Student: The residue that stands out at this site is an isoleucine on a target loop, touched by every CDR of the starting nanobody. The target is a lipid/polyisoprenoid-binding YceI-like domain-containing protein from Actinomycetes, possibly just one domain of it.

Target sequence: MSVFGDWDVTIKTPIGSLAVSYTFRQTVDGAAGTATYKGETVALQDISIDGDRATWRQSVTKPMRLHLAFDVHVDGDTLSGHSRAGRLPRSAVTGTRRTRP

Starting nanobody: QVQLQESGGGLVQAGGSLRLSCAGSGRTSSIVAMAWFRQAPGKEREFVSSISTLFNLIVYRDSVKGRFTIARDNAANAVYLQMNSLKPEDTAVYYCAALDLDTGRWYWGQGTQVTVSS

Here is the predicted structure of the unmutated complex.
């Protein structure tokens, strides 16, 4: 199954785990997506999908501007991979496909 | 780079309380998290608690949840650890640490001793 759909994602950073909701939607030009964390939603940038692999970037502006880069692999209803922020060690990313009511 | 100085350690009976403080000075603009770690004699240094303004995230080691509270004073570049219901197993040197986004490194204070007697 592709990355398209909705995901409950955990990012294990050096300073704790983050619970983030992701959406990926197919468009005529490729893909669009969002990330929602603690009620704040940002658009994903530079989404690239190659088979079961997906990469993208997103920016955080509060409390400081930061660029995040993601590289994940989709296996059915799970995804796994890594993210990187600045010069920090990369963070493990895991996710499960969200089931709609 | 950031410089960290802990204070507030000491000797306390089991069930008692202590409040640790950590003052940051020097280069603080790229600090994304501050944390407390501890090390008992003969044991590895272990995580206790962290606070991050980057993610609005506070984390506690399971064994201290409900007993310890971390807080940060951004104006003073300081972090505090309120330790209640102390147990002998909490005896350790407590270290303040700061994570610098620009270097990717943790920077450490010198430590403050906490001793909890039976």

Tutor: That is the target's Ile15, numbering sequentially along each chain rather than by an antibody scheme. All the structures and binding effects we discuss come from computation, not laboratory measurement. Each trial is compared with the working design, the best one so far.

Student: Do N56S, V59P and D102F together impair binding?

Tutor: Yes, predicted binding falls sharply, and no reliable complex emerges. In CDR2, Asn56 has a backbone hydrogen bond with the target's Lys38, while Val59 grazes target Ile15 and Gly16. Asp102, in CDR3, only brushes target Arg87. Proline might distort the binder's backbone, but no swap can be singled out.

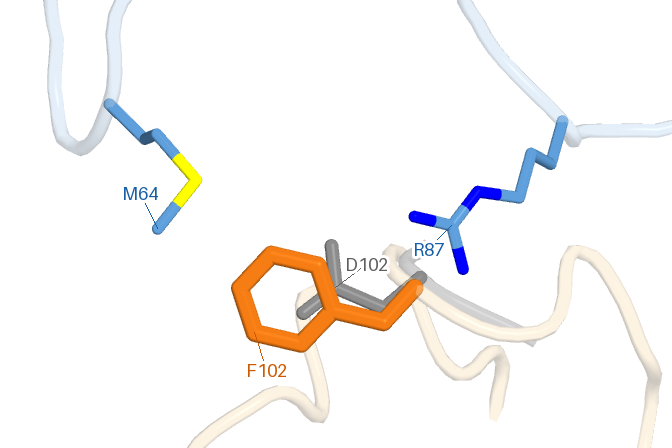
D102F near target Met64 and Arg87, with the old side chain gray, the new one orange and the target's residues blue. Dashes in these pictures mark polar contacts in a single prediction; the description keeps to bonds found in a majority of the models.

Student: Does a variant with S52T, T53W and G104S gain or lose affinity?

Tutor: It loses a great deal of predicted affinity, and its placement is uncertain. The original residues make only light contact: Ser52 with target Ile15, Thr53 with target Pro63, and Gly104 with the target loop from Arg87 to Pro89. Every swap adds bulk, so crowding is plausible.

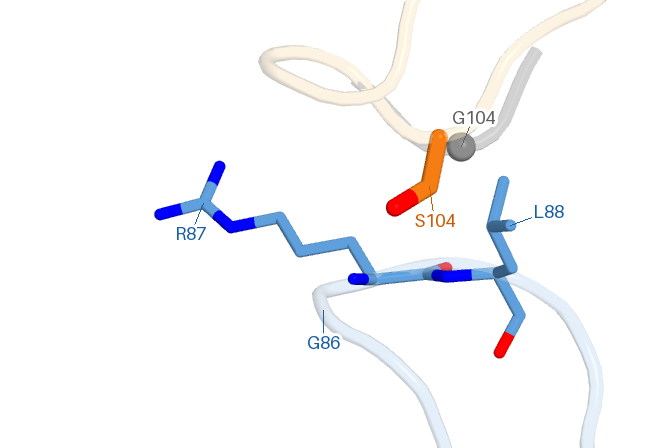
G104S, laid onto the earlier design's pose, beside target Gly86, Arg87 and Leu88.

Student: Should L101Q go into affinity maturation?

Tutor: No, it seems to undermine binding badly, with no dependable docking predicted. The binder's Leu101 nestles against target Leu66, Ala85, Gly86 and Leu88. That mostly nonpolar patch probably offers glutamine's amide little to replace the hydrogen bonds it makes with water.

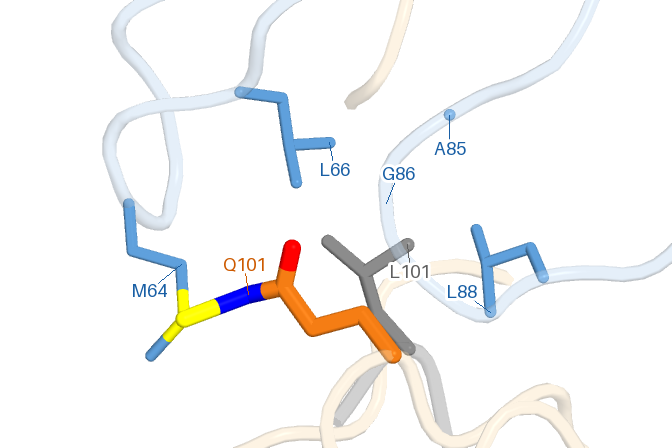
L101Q among target Met64, Leu66, Ala85, Gly86 and Leu88.

Student: Do F55Y, L101M and G104L weaken binding?

Tutor: Yes, severely, in a prediction that settles on no clear arrangement. The binder's Phe55 rests on target Ile15 and Leu18 and has a backbone hydrogen bond with target Tyr37. Tyrosine adds a hydroxyl there, methionine reshapes the nonpolar contact at 101, and leucine enlarges 104 beside the target's Arg87 loop. Any of these could be responsible.

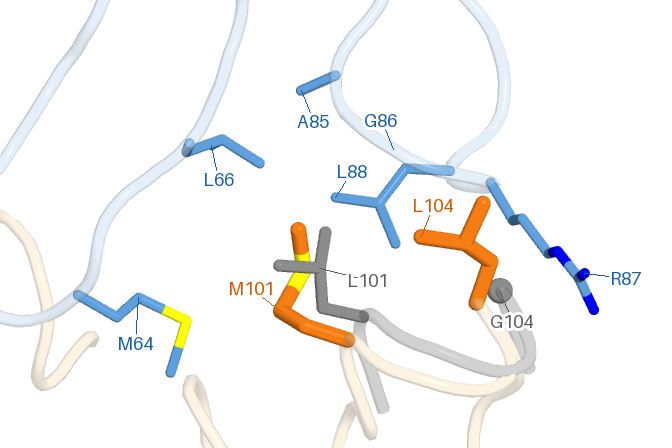
L101M and G104L, laid onto the earlier design's pose, near target Leu66, Arg87 and Leu88.

Student: Is affinity gained or lost with F55R?

Tutor: Much is lost, and the prediction cannot place the binder with confidence. A charged side chain replaces the ring lying against target Ile15 and Leu18, which suggests that this spot needs hydrophobic contact.

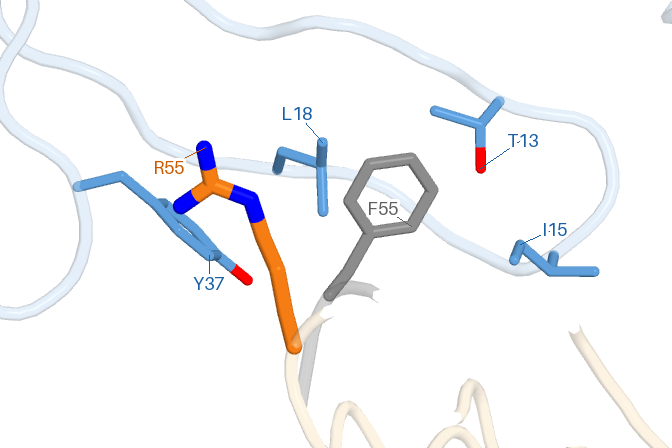
F55R, laid onto the earlier design's pose, with target Thr13, Ile15, Leu18 and Tyr37.

Student: Should L101V and D102Y be taken forward?

Tutor: Yes, the pair is predicted to boost binding and joins the working design. Val101 keeps target Leu66 and Leu88, trades Ala85 and Gly86 for Met64, and gains a hydrogen bond between its backbone and that of target Arg87. Tyr102 merely skims target Met64, Arg65, Leu66 and Arg87. Elsewhere, the binder's Thr53 settles onto target Pro63, and its Phe55 exchanges Ile15 for packing against Tyr37 and Leu68. The shorter valine may let the backbones approach, though this trial cannot separate the swaps.

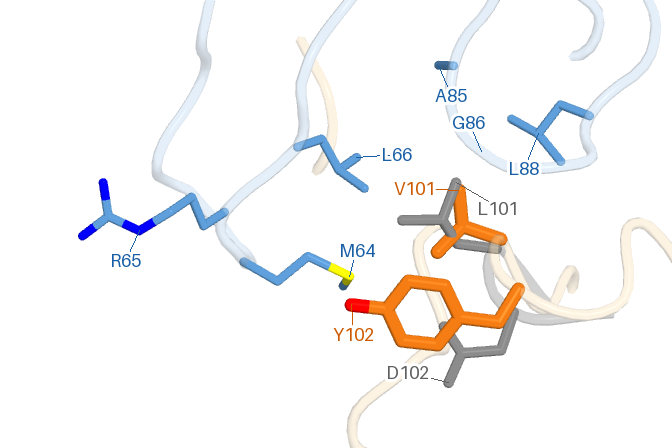
L101V and D102Y near target Met64, Arg65, Leu66 and Leu88.

Student: Do S52D, F55Q and T103N harm binding?

Tutor: Yes, the predicted harm is large, leaving no trustworthy complex. In the working design, Ser52 lies against target Ile15, Phe55 against target Leu18, Tyr37 and Leu68, and Thr103 just reaches target Arg87. A charge beside isoleucine and an amide in place of the ring both look costly, but neither is isolated.

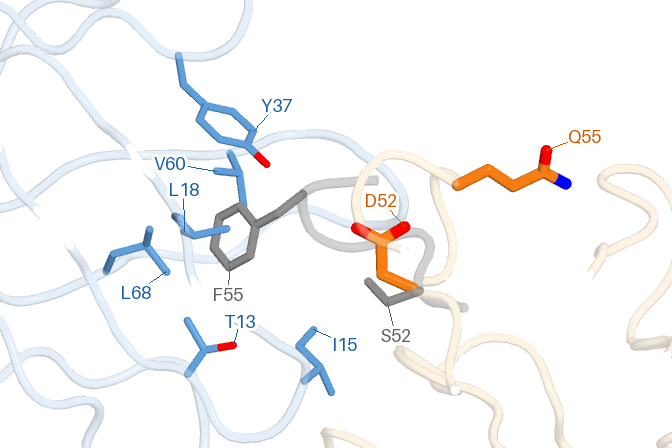
F55Q and S52D, laid onto the earlier design's pose, near target Ile15, Leu18, Tyr37 and Leu68.

Student: Does T53Q gain or lose affinity?

Tutor: It loses predicted affinity. Gln53 still meets target Pro63, as threonine does, but the binder's Phe55 slips off target Leu68. Perhaps the longer side chain nudges CDR2 out of position.

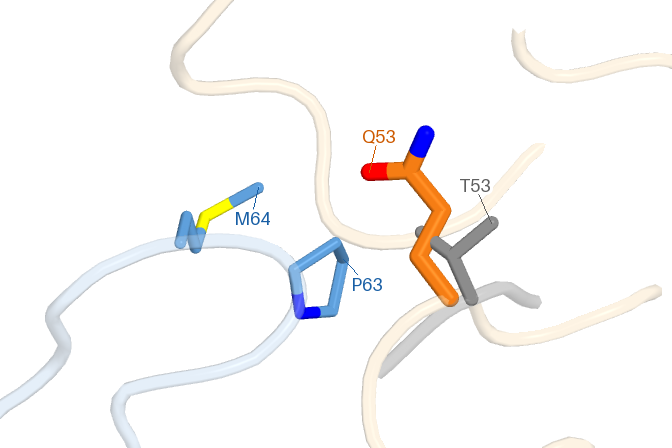
T53Q beside target Pro63 and Met64.

Student: Do L54H and G104E belong in the next design?

Tutor: No, predicted binding is far weaker and the docking unresolved. The binder's Leu54 sits among target Ile15, Pro63 and Leu66, where a polar ring may fit poorly. Glutamate adds bulk and charge where Gly104 grazes target Arg87 and Leu88. The blame could lie with either.

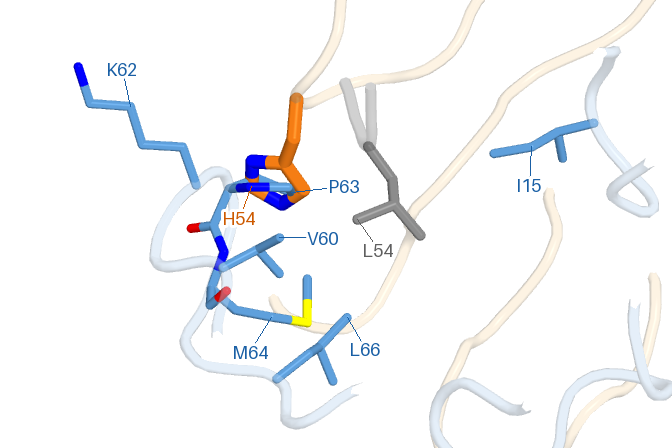
L54H, laid onto the earlier design's pose, among target Ile15, Pro63, Met64 and Leu66.

Student: Do S30D, N56I and L57W impair binding?

Tutor: Yes, heavily, and the modelled complex becomes unreliable. The binder's Ser30 hardly reaches target Met64, Asn56 has its hydrogen bond with target Lys38, and Leu57 covers target Ile15, Gly16 and Leu18. Tryptophan may be too large there, or isoleucine may disturb the turn, but the swaps cannot be disentangled.

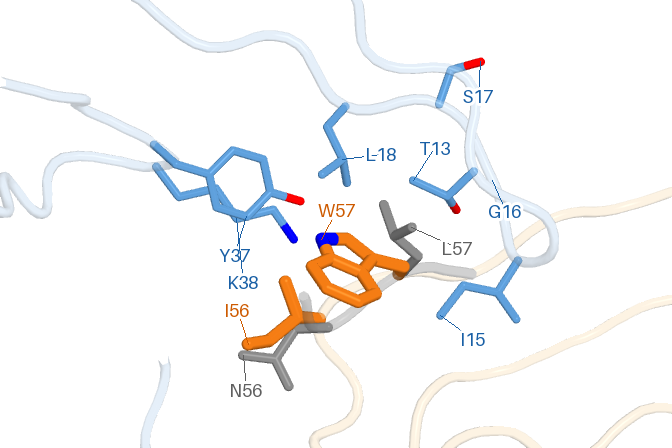
L57W and N56I, laid onto the earlier design's pose, near target Ile15, Gly16, Leu18 and Lys38.

Student: Which way does affinity move with N56Q?

Tutor: Upward, by prediction, so the working design takes it. Gln56 keeps the backbone hydrogen bond with target Lys38, and neighbouring Phe55 regains target Ile15. The same amide on a longer stalk may let CDR2 sit more comfortably.

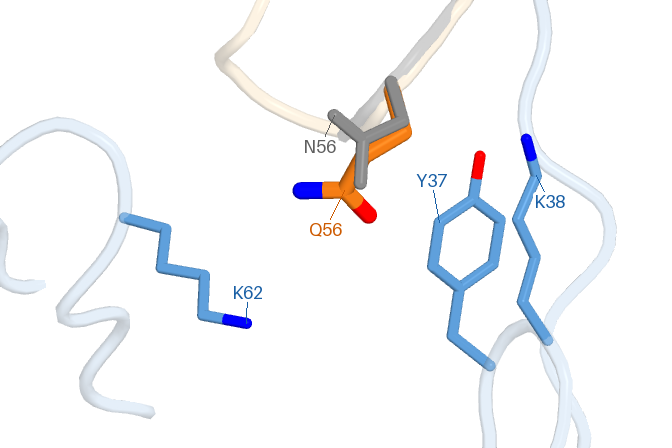
N56Q near target Tyr37, Lys38 and Lys62.

Student: Should T53Q and L54A go in together?

Tutor: No, they seem to undermine binding greatly, with no convincing fit predicted. The binder's Thr53 contacts target Pro63, and Leu54 contacts target Ile15, Pro63 and Leu66. Alanine removes much of that nonpolar surface, but T53Q is already unfavorable alone, so this says little about alanine by itself.

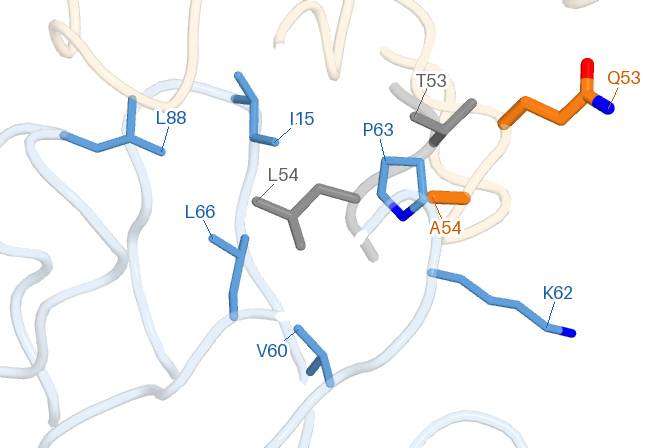
L54A and T53Q, laid onto the earlier design's pose, near target Ile15, Pro63 and Leu66.

Student: Is binding impaired by Q56W, L99Y and V101A?

Tutor: Yes, the computed loss is large and the binder's position unclear. Tryptophan replaces the amide by target Lys38, tyrosine enlarges the binder residue touching target Leu88, and alanine trims the one touching target Met64, Leu66 and Leu88. Crowding and lost packing are both possible.

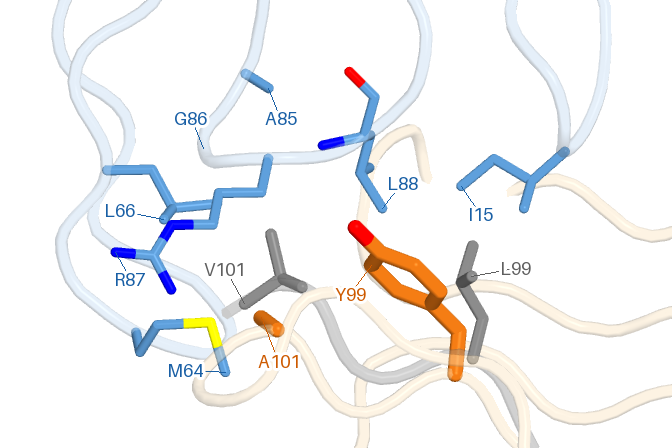
V101A and L99Y, laid onto the earlier design's pose, near target Met64, Leu66 and Leu88.

Student: Does T103S gain or lose affinity?

Tutor: It is predicted to lose affinity. Threonine and serine both only brush target Arg87, so the contacts do not explain the drop.

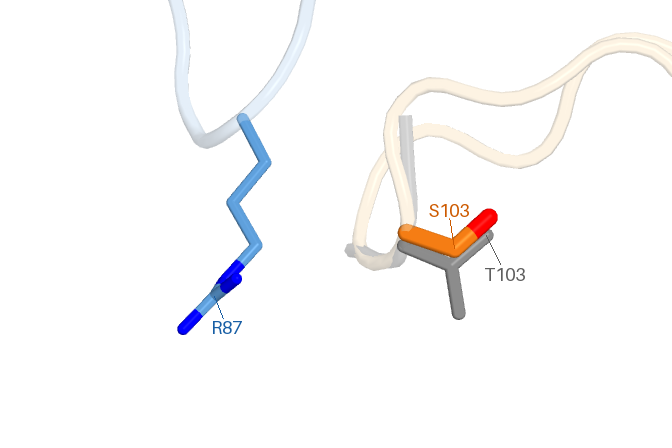
T103S beside target Arg87.

Student: Are S50M, L57Q and W106F worth carrying forward?

Tutor: No, expected binding drops steeply, with no secure docking. The binder's Ser50 and Trp106 lightly touch target Ile15, while Leu57 lies on target Gly16 and Leu18. Making that leucine polar could hurt, as could resizing the other side chains around Ile15.

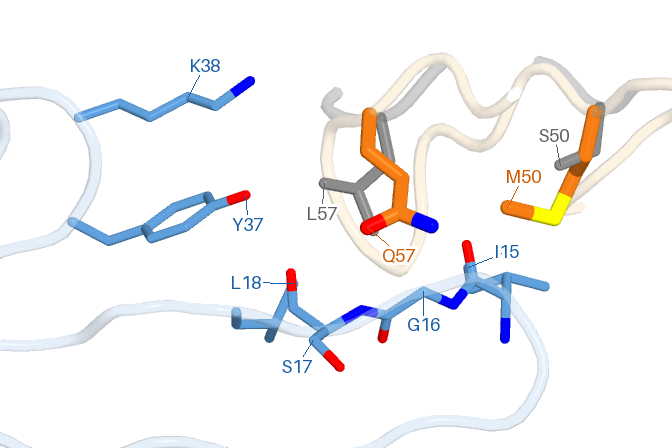
L57Q and S50M, laid onto the earlier design's pose, near target Ile15, Gly16 and Leu18.

Student: Does V101D impair binding?

Tutor: Yes, drastically, and the prediction yields no credible complex. Aspartate would put a charge against target Met64, Leu66 and Leu88. Together with L101Q, this suggests that the patch rejects polar side chains.

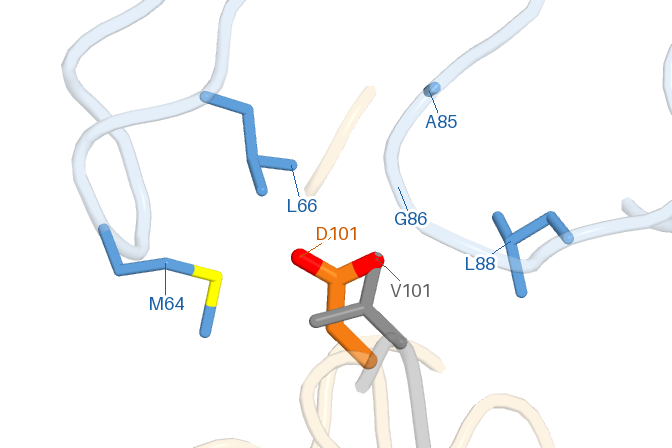
V101D, laid onto the earlier design's pose, among target Met64, Leu66, Ala85 and Leu88.

Student: Does Y102D raise or lower affinity?

Tutor: Neither; predicted affinity is about the same, and the working design keeps tyrosine. Aspartate retains only the faint touch on target Arg87. The binder's Gln56 gains packing on target Lys38 and Val101 on Ala85, while Ser52 and Leu54 leave target Ile15, and Leu54 also leaves Leu66. Since restoring aspartate costs nothing evident, the earlier paired gain probably comes from L101V.

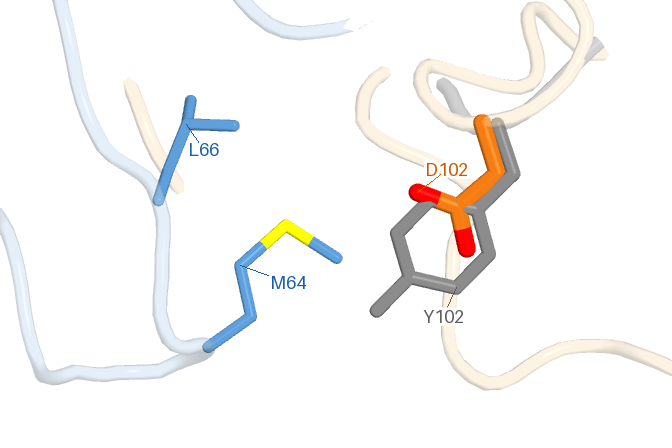
Y102D near target Met64 and Leu66.

Student: Should V32L, L54A and Y102D go into affinity maturation?

Tutor: Yes, they are predicted to boost binding, and all are kept. In CDR1, Val32 touches target Met64, whereas Leu32 reaches Ile15. Ala54 gives up leucine's contacts with target Ile15, Pro63 and Leu66 and takes over Met64. The binder's Phe55 shifts its packing from target Tyr37 and Leu68 to Thr13 and Leu66, Gln56 leans on Lys38, and Ser52 leaves Ile15. Asp102 just grazes target Arg87.

Y102D is neutral alone, which points to the other swaps. Enlarging 32 while shrinking 54 may be a complementary repacking, which would fit L54A faring so differently alongside T53Q.

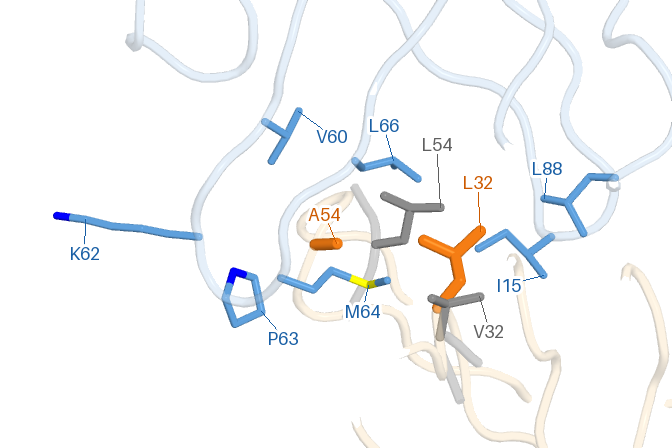
L54A and V32L near target Ile15, Pro63, Met64 and Leu66.

Student: Which design is best overall?

Tutor: That one, which differs from the start by V32L, L54A, N56Q and L101V. It is predicted to bind far better, with a confidently modelled interface.

Final nanobody: QVQLQESGGGLVQAGGSLRLSCAGSGRTSSILAMAWFRQAPGKEREFVSSISTAFQLIVYRDSVKGRFTIARDNAANAVYLQMNSLKPEDTAVYYCAALDVDTGRWYWGQGTQVTVSS

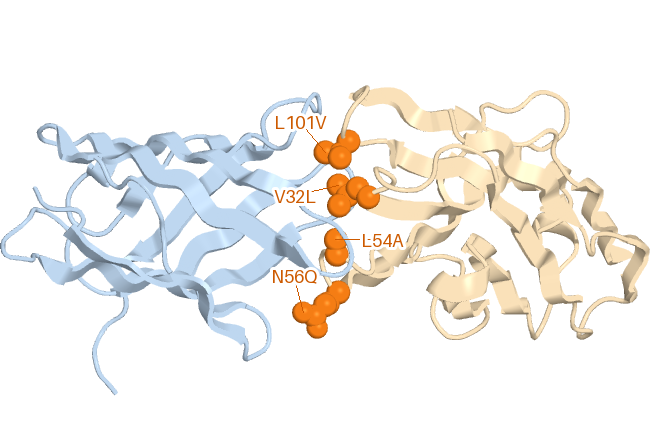
The final complex, with the target pale blue, the binder pale orange and the side chains that differ from the start as orange spheres.

Student: So what does this target want from a binder?

Tutor: The predictions favor well-fitted nonpolar contact in two areas. One centres on target Ile15, surrounded by the binder's Leu32, Ala33, Phe55 and Trp106, with Leu57 on nearby target Gly16 and Leu18. Phenylalanine is the favored choice at 55, where it also reaches target Thr13 and Leu66 and keeps a backbone hydrogen bond with Tyr37.

The other is target Leu66, Ala85 and Leu88. It favors a compact hydrophobic residue at binder position 101, with valine allowing a backbone hydrogen bond to target Arg87, and the binder's Leu99 adding contact with Leu88.

Around these, the predictions favor binder threonine at 53 against target Pro63, glutamine at 56 against target Lys38, threonine at 103, and alanine at 54 when accompanied by Leu32. Position 102 accepts aspartate or tyrosine. They argue most clearly against arginine at 55 and polar or charged side chains at 101, and also against glutamine at 53 and serine at 103. Enlarging 57 or Gly104 looks risky too, though that evidence comes only from combined swaps.